Engineer: The target is a response regulatory domain-containing protein from Bacteroidota, with this sequence: MNKVNRLWVVDDDEIYRFAIKIIINRACIAEQTFYFDNGQVAVDAFVENLSDPGQLPDLILLDLNMPVLDGWQFLDAVGKLLPSLSKKVNIFLVSSSNDEEDFARARSLREVHDLIVKPLTTKSLNEIMLRLQQGPIAC

The starting design is a 70-residue minibinder: RTAAEALAFMRRILAVLARRTEQARRDGDAAGADFYFTAYRKLLEKYGVLLRRYEAGDSTIPERIQRRVN

Folding the sequences together gives this model.
Amino acid sequence: MNKVNRLWVVDDDEIYRFAIKIIINRACIAEQTFYFDNGQVAVDAFVENLSDPGQLPDLILLDLNMPVLDGWQFLDAVGKLLPSLSKKVNIFLVSSSNDEEDFARARSLREVHDLIVKPLTTKSLNEIMLRLQQGPIAC
Amino acid sequence: RTAAEALAFMRRILAVLARRTEQARRDGDAAGADFYFTAYRKLLEKYGVLLRRYEAGDSTIPERIQRRVN
Repeated sequence: MNKVNRLWVVDDDEIYRFAIKIIINRACIAEQTFYFDNGQVAVDAFVENLSDPGQLPDLILLDLNMPVLDGWQFLDAVGKLLPSLSKKVNIFLVSSSNDEEDFARARSLREVHDLIVKPLTTKSLNEIMLRLQQGPIAC
Repeated sequence: RTAAEALAFMRRILAVLARRTEQARRDGDAAGADFYFTAYRKLLEKYGVLLRRYEAGDSTIPERIQRRVN
């Protein structure tokens, strides 16, 4: 299984971030992992590094339900920037619920690989890595 | 950051992880229960190490733990 170089986890839940950090470290899926506790901080970091793609993530695990700036708002801001990048940025959405409207919306967005129901366990992280080797899922 | 503050922070996190584990078990959410319980076990191990050092009179703690209190 190939590692990604830079992984971003964007989720406002302090306890979930603590737990997922342990799981990610055990899965050994990334060289560097960065944690953001709200979508606005993550958008700002993304925009600040547009001129240096080496500082941008290869994979983003993006929570939908966040205060300040939610996951959909993050996608609206970042998604528009992706086509101009010299680097592939892969985005997986993470939701606390199995809402069919959210799945349908995620599938309609080219910048989103998939929507996964929390929590992201070692098994789900391995499945994400396998999908990255195969590319985006066809409709 | 004092050892006492770091220990208090870790106790708060342990309590929440335990509650989420138990809630997931009641809900039949095996993946969620395993997820939070794994984090609980790892943190409990770290807490035990720090507590023993604190009881031995060593008020210094790893900066990584101190940063989580900040």

Where do they meet?

Analyst: All structures and binding changes here are computed predictions, with no measurement to confirm them. The target offers a largely hydrophobic helical surface of I15, Y16, F18, A19, I20, I22 and I23, bordered by K21, N25 and R26 and by loop residues D13, P119 and L120.

From the binder's first helix, I13, V16, L17 and R20 gather around target I15, and R20 forms a salt bridge with target D13. From its second helix, F35 nestles among target Y16, A19, I20, I23 and P119, while binder Y36, T38, A39, K42 and L43 cover the adjoining surface.

Engineer: What does F35I do in the second helix?

Analyst: Predicted affinity decreases sharply. The phenylalanine ring spans the target's helix and loop, whereas the isoleucine design has no reliable bound position. A shorter, branched side chain probably cannot fill the same space, although it is also hydrophobic. The start remains the incumbent, meaning the best design so far.

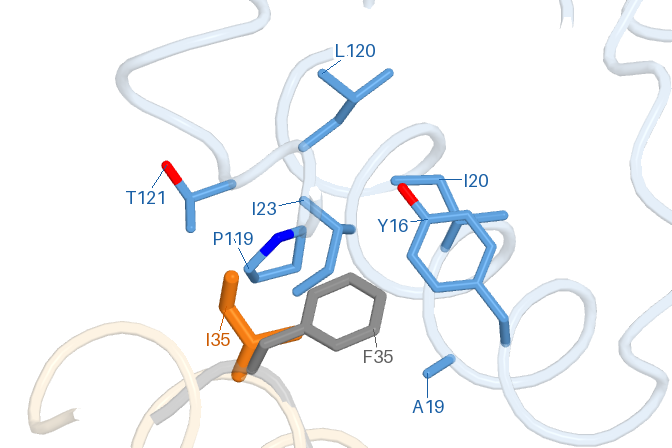
F35I overlaid on the earlier pose, with the old side chain gray, the new one orange and target residues, including Y16, I23 and P119, blue. These views use one predicted model apiece and draw its polar contacts as dashes; only those that persist from model to model count as bonds in the text.

Engineer: And A39F, one turn along?

Analyst: It is expected to be a much weaker binder. Alanine's methyl group rests against target A19, and with phenylalanine no convincing complex emerges. The ring likely needs more room than these closely packed helices allow.

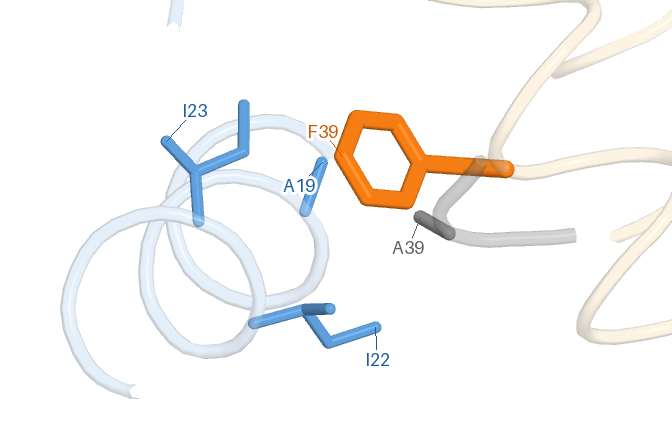
A39F beside target A19, I22 and I23.

Engineer: How about R20E, A39L and L43F together?

Analyst: That design underperforms badly in silico. The original residues contact target D13 and I15, A19, and F18, respectively, but the variant's placement is uncertain. Glutamate could repel D13 and leucine could crowd A19, though the three effects cannot be separated.

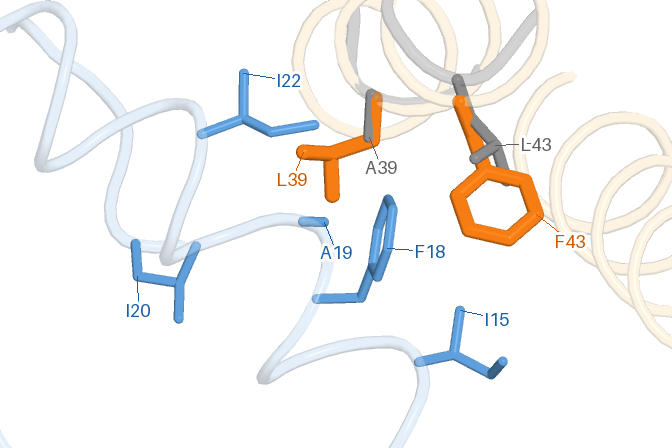
A39L and L43F superimposed on the earlier pose, near target F18, A19 and I22.

Engineer: What about I13Y in the first helix?

Analyst: It is predicted to be severely damaging. Isoleucine lies against target I15, while the tyrosine design cannot be placed with confidence. Its large ring may fit poorly here. The start is still the incumbent.

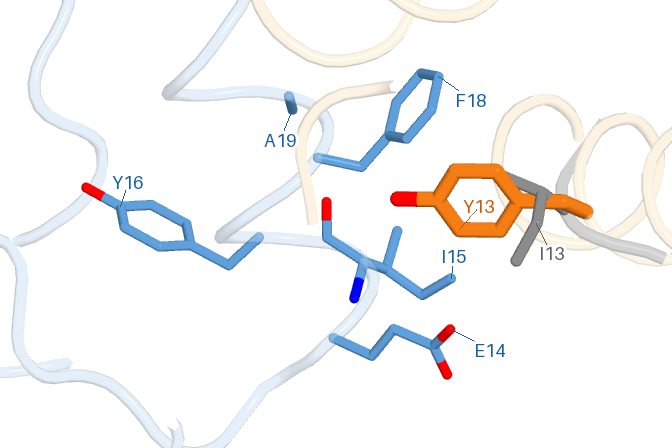
I13Y laid onto the earlier pose, near target I15, F18 and A19.

Engineer: What happens with K46E in the second helix?

Analyst: Predicted binding is greatly improved, and this becomes the incumbent. Neither residue holds a steady target contact in this comparison, so direct contacts do not explain the gain. Elsewhere, binder F9 now meets target F18, and binder R68 meets target I22. The charge reversal might suit the positively charged edge of the site, around target R26.

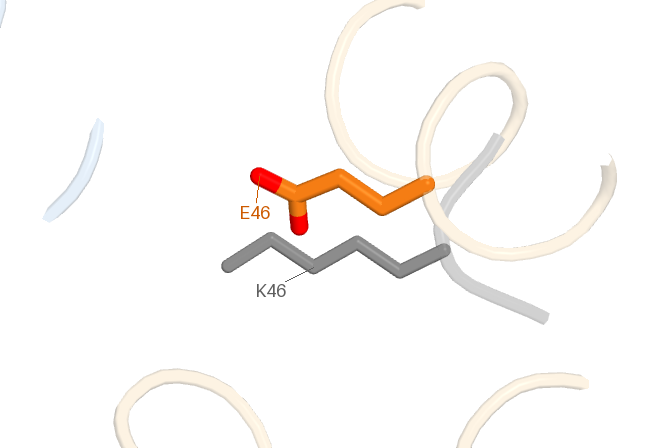
K46E, with no target residue near enough to be drawn.

Engineer: With E46 in place, what do I13G, G32N and K42L do?

Analyst: The design outperforms the incumbent in silico, so all three carry forward. Lysine 42 touches only target I22, while leucine reaches I22, I23 and R26, plausibly a better match for this mostly nonpolar patch. Asparagine 32 settles against target P119, which glycine only grazes.

Position 13, by now against target F18, loses most of that contact as glycine, and binder R68 also loses a contact with F18. However, binder L17 gains target F18 and A19, and binder Y36 picks up target I15. No single replacement can take the credit.

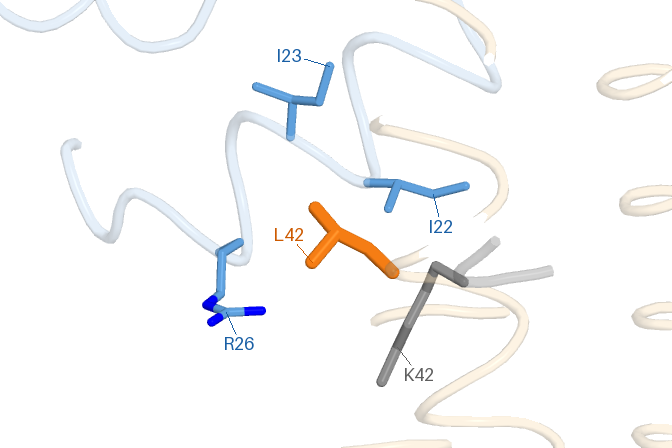
K42L beside target I22, I23 and R26.

Engineer: How does F35V fare on that background?

Analyst: Predicted affinity decreases, so F35 stays. Valine keeps target P119 and touches T121, but gives up Y16, A19, I20, I23 and L120. It seems too short to span helix and loop, and a new contact between binder A39 and target I22 apparently cannot compensate.

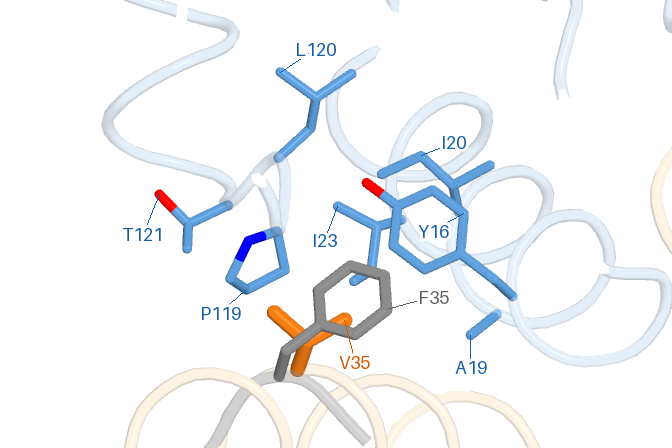
F35V with target residues including Y16, I23, P119 and T121.

Engineer: And L42Q and L43F, with R68T in the third helix?

Analyst: Predicted binding is essentially unchanged, and the incumbent stays. Glutamine 42 retains target R26 but loses I22 and I23. Phenylalanine 43 covers target F18 and I22, as leucine does. Where arginine 68 leans on target N25, threonine hydrogen-bonds to it and touches I22. Binder A39 also gains target I23. Gains and losses may cancel.

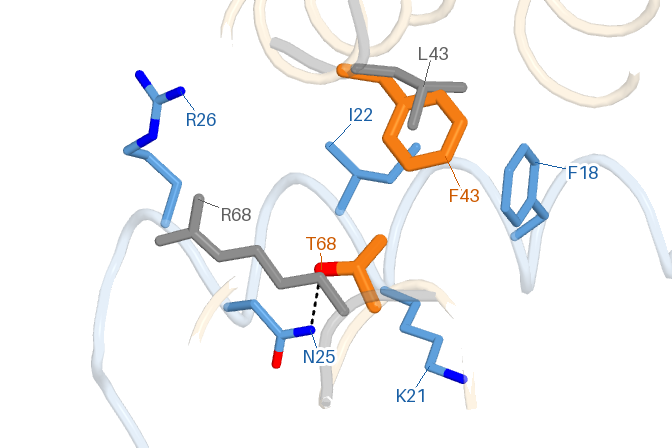
R68T and L43F near target F18, I22 and N25.

Engineer: What about F35Y and L42E, plus N70Y at the binder's tail?

Analyst: This is expected to be a far weaker binder. Tyrosine 35 keeps the ring's contacts and adds hydrogen bonds to the backbone of target Y16 and I20. Glutamate 42 forms a salt bridge with target R26 but abandons I22 and I23. Position 70 keeps its backbone hydrogen bond to target K21. Burying a hydroxyl and losing nonpolar packing may cost more than the new polar bonds repay.

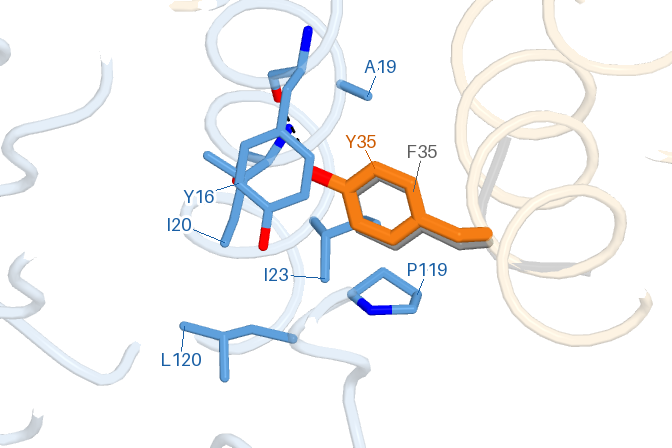
F35Y among target Y16, A19, I20, I23, P119 and L120.

Engineer: How do R20N, F35L and L42W compare with the incumbent?

Analyst: Predicted binding is greatly reduced. Asparagine 20 still touches target I15, but lacks the charge for the D13 salt bridge. Leucine 35 loses target I20, I23 and L120, and tryptophan 42 loses target I22. Binder A39 picks up I22, while binder Y36 loses target Y16. Any of these losses could contribute.

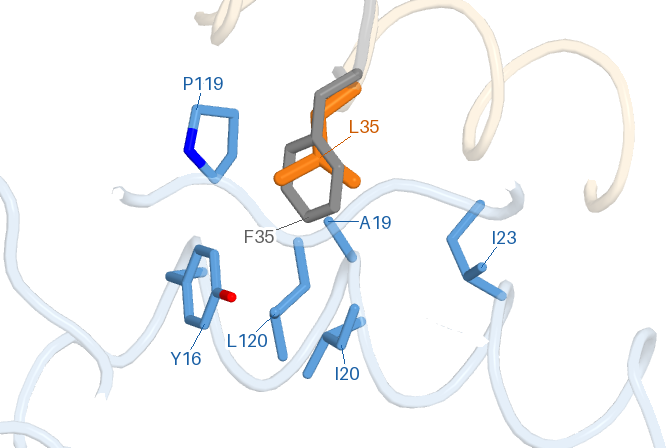
F35L with target residues including Y16, A19 and P119.

Engineer: And F35V, Y36I and A39I, all in the second helix?

Analyst: Together they are predicted to be highly damaging. The original residues all converge on target A19, with the two rings also covering Y16 and its neighbors. The variant has no dependable binding arrangement. It may lose aromatic packing while crowding position 39, and three beta-branched residues could also destabilize the helix.

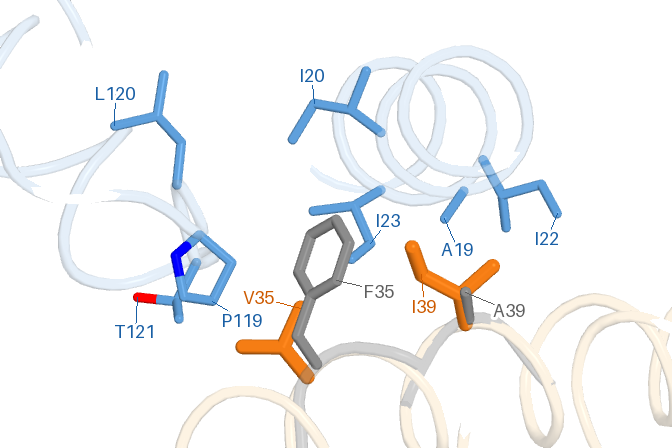
F35V and A39I overlaid on the earlier pose, near target A19, I22, I23 and P119.

Engineer: What does F9N do in the first helix?

Analyst: It is predicted to be tolerated, with about the same binding. Phenylalanine rests on target F18, while asparagine has no lasting partner. That contact seems dispensable, perhaps because binder L17 and L43 also cover F18. The incumbent keeps F9.

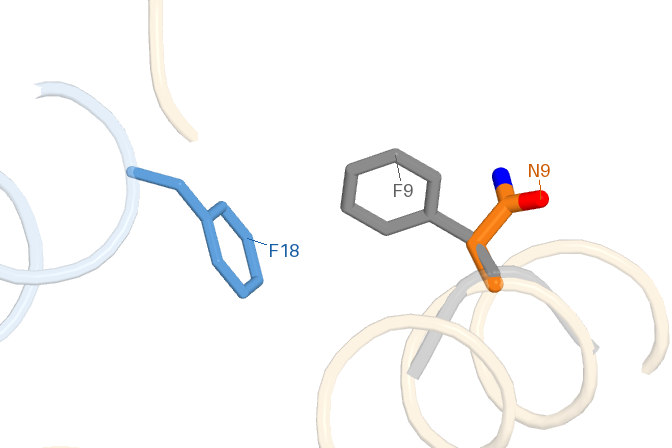
F9N beside target F18.

Engineer: And N32W in the second helix?

Analyst: Predicted affinity stays about level, so it is not adopted. Asparagine touches target P119, and tryptophan adds Y16 and K118. There appears to be room for a large ring, but the wider contact brings no computed advantage.

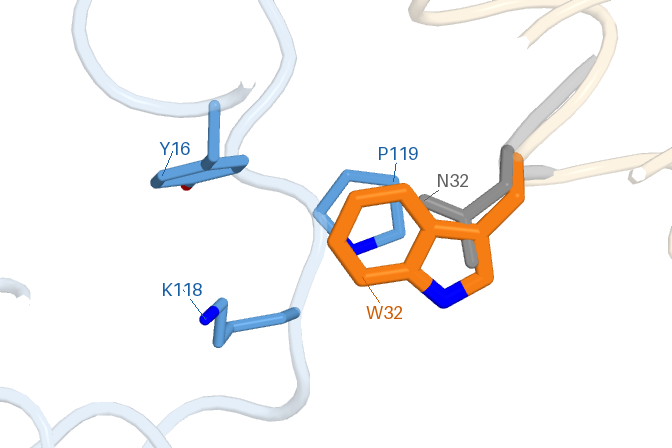
N32W near target Y16, K118 and P119.

Engineer: What comes of A31W, L42K and R67Q?

Analyst: The design underperforms by a wide margin in silico. In the incumbent, A31 meets target P119, L42 covers target I22, I23 and R26, and R67 brushes target K21 and N25. The variant's contacts are too uncertain to describe. Tryptophan may crowd the loop, and lysine puts positive charge near R26, but neither effect is isolated.

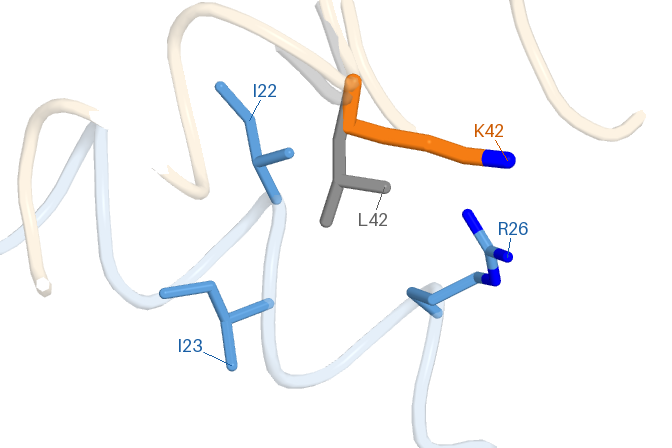
L42K superimposed on the earlier pose, beside target I22, I23 and R26.

Engineer: How about N32L?

Analyst: Predicted binding is effectively unchanged. Leucine sits against target P119 as asparagine does, and binder R67 gains a backbone hydrogen bond to target K21. Position 32 seems to accept quite different side chains, and N32 stays.

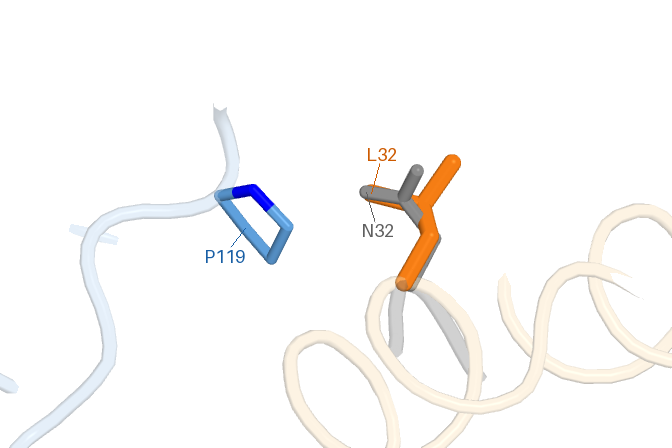
N32L next to target P119.

Engineer: What does R68I do in the third helix?

Analyst: Predicted affinity increases, making this the incumbent. Arginine lies against target N25, whereas isoleucine meets I22, probably extending the hydrophobic cover supplied by binder L42 and L43. Target N25 remains engaged, gaining a backbone hydrogen bond with binder R64 and a contact with binder R67.

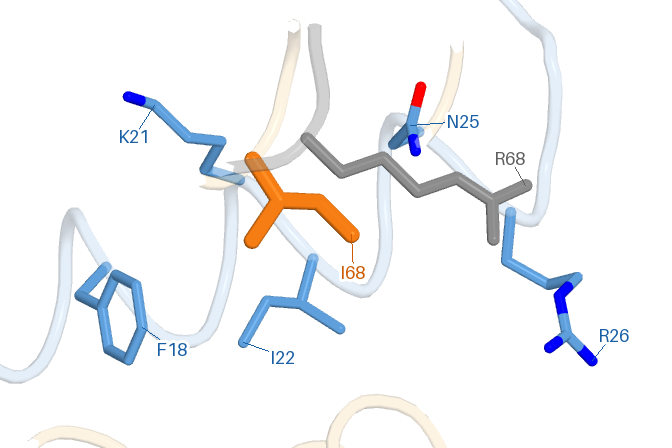
R68I with target residues including F18, I22 and N25.

Engineer: And G13I, A39V and E46Q on that design?

Analyst: Predicted binding is sharply reduced, so none is kept. Isoleucine 13 restores fuller contact with target F18, and valine 39 reaches beyond target A19 to I22 and I23. Yet binder L17 loses target F18 and A19, and binder F35 loses target L120, suggesting that added bulk displaces neighbors. Neutral glutamine also loses the salt bridge that E46 makes with target R26 in this incumbent. The individual costs are unresolved.

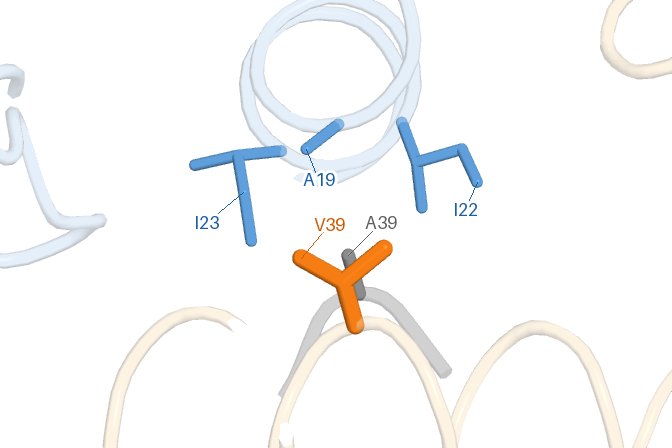
A39V against target A19, I22 and I23.

Engineer: Which design is best overall?

Analyst: The one carrying I13G, G32N, K42L, K46E and R68I. It has a confidently modelled interface and is expected to be a much stronger binder than the start. Its sequence is: RTAAEALAFMRRGLAVLARRTEQARRDGDAANADFYFTAYRLLLEEYGVLLRRYEAGDSTIPERIQRIVN

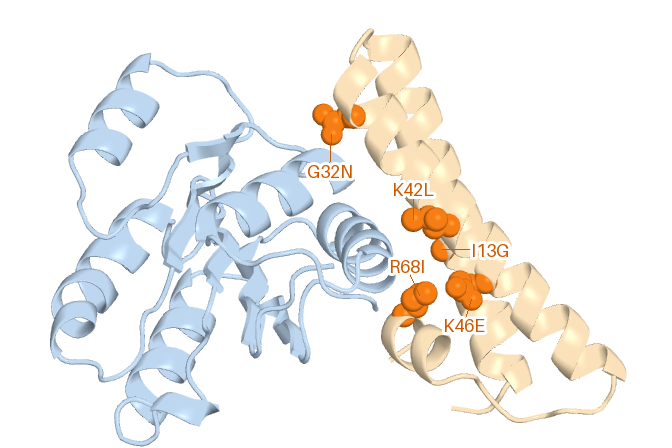
The whole final complex, with the target pale blue, the binder pale orange and side chains that differ from the start as orange spheres.

Engineer: What does this target want from a binder?

Analyst: The predictions favor a closely fitted hydrophobic center, with phenylalanine at binder position 35 spanning the target's helix and P119 loop, and a small alanine at 39 facing target A19. Around target I22 they favor isoleucine at 68 and, on evidence from combined replacements, leucine at 42. Binder L17, Y36 and L43 complete the modelled packing. At the edges, the preferred design pairs opposite charges: binder R20 with target D13, and binder E45 and E46 with target R26. Of these, only E46 has support from a single replacement.

Binder positions 9 and 32 appear more permissive. The predictions argue against shrinking F35, putting a large ring at 13 or 39, or having lysine at 46. Less directly, they disfavor tyrosine at 35, even modest extra bulk at 39 and a charged residue at 42.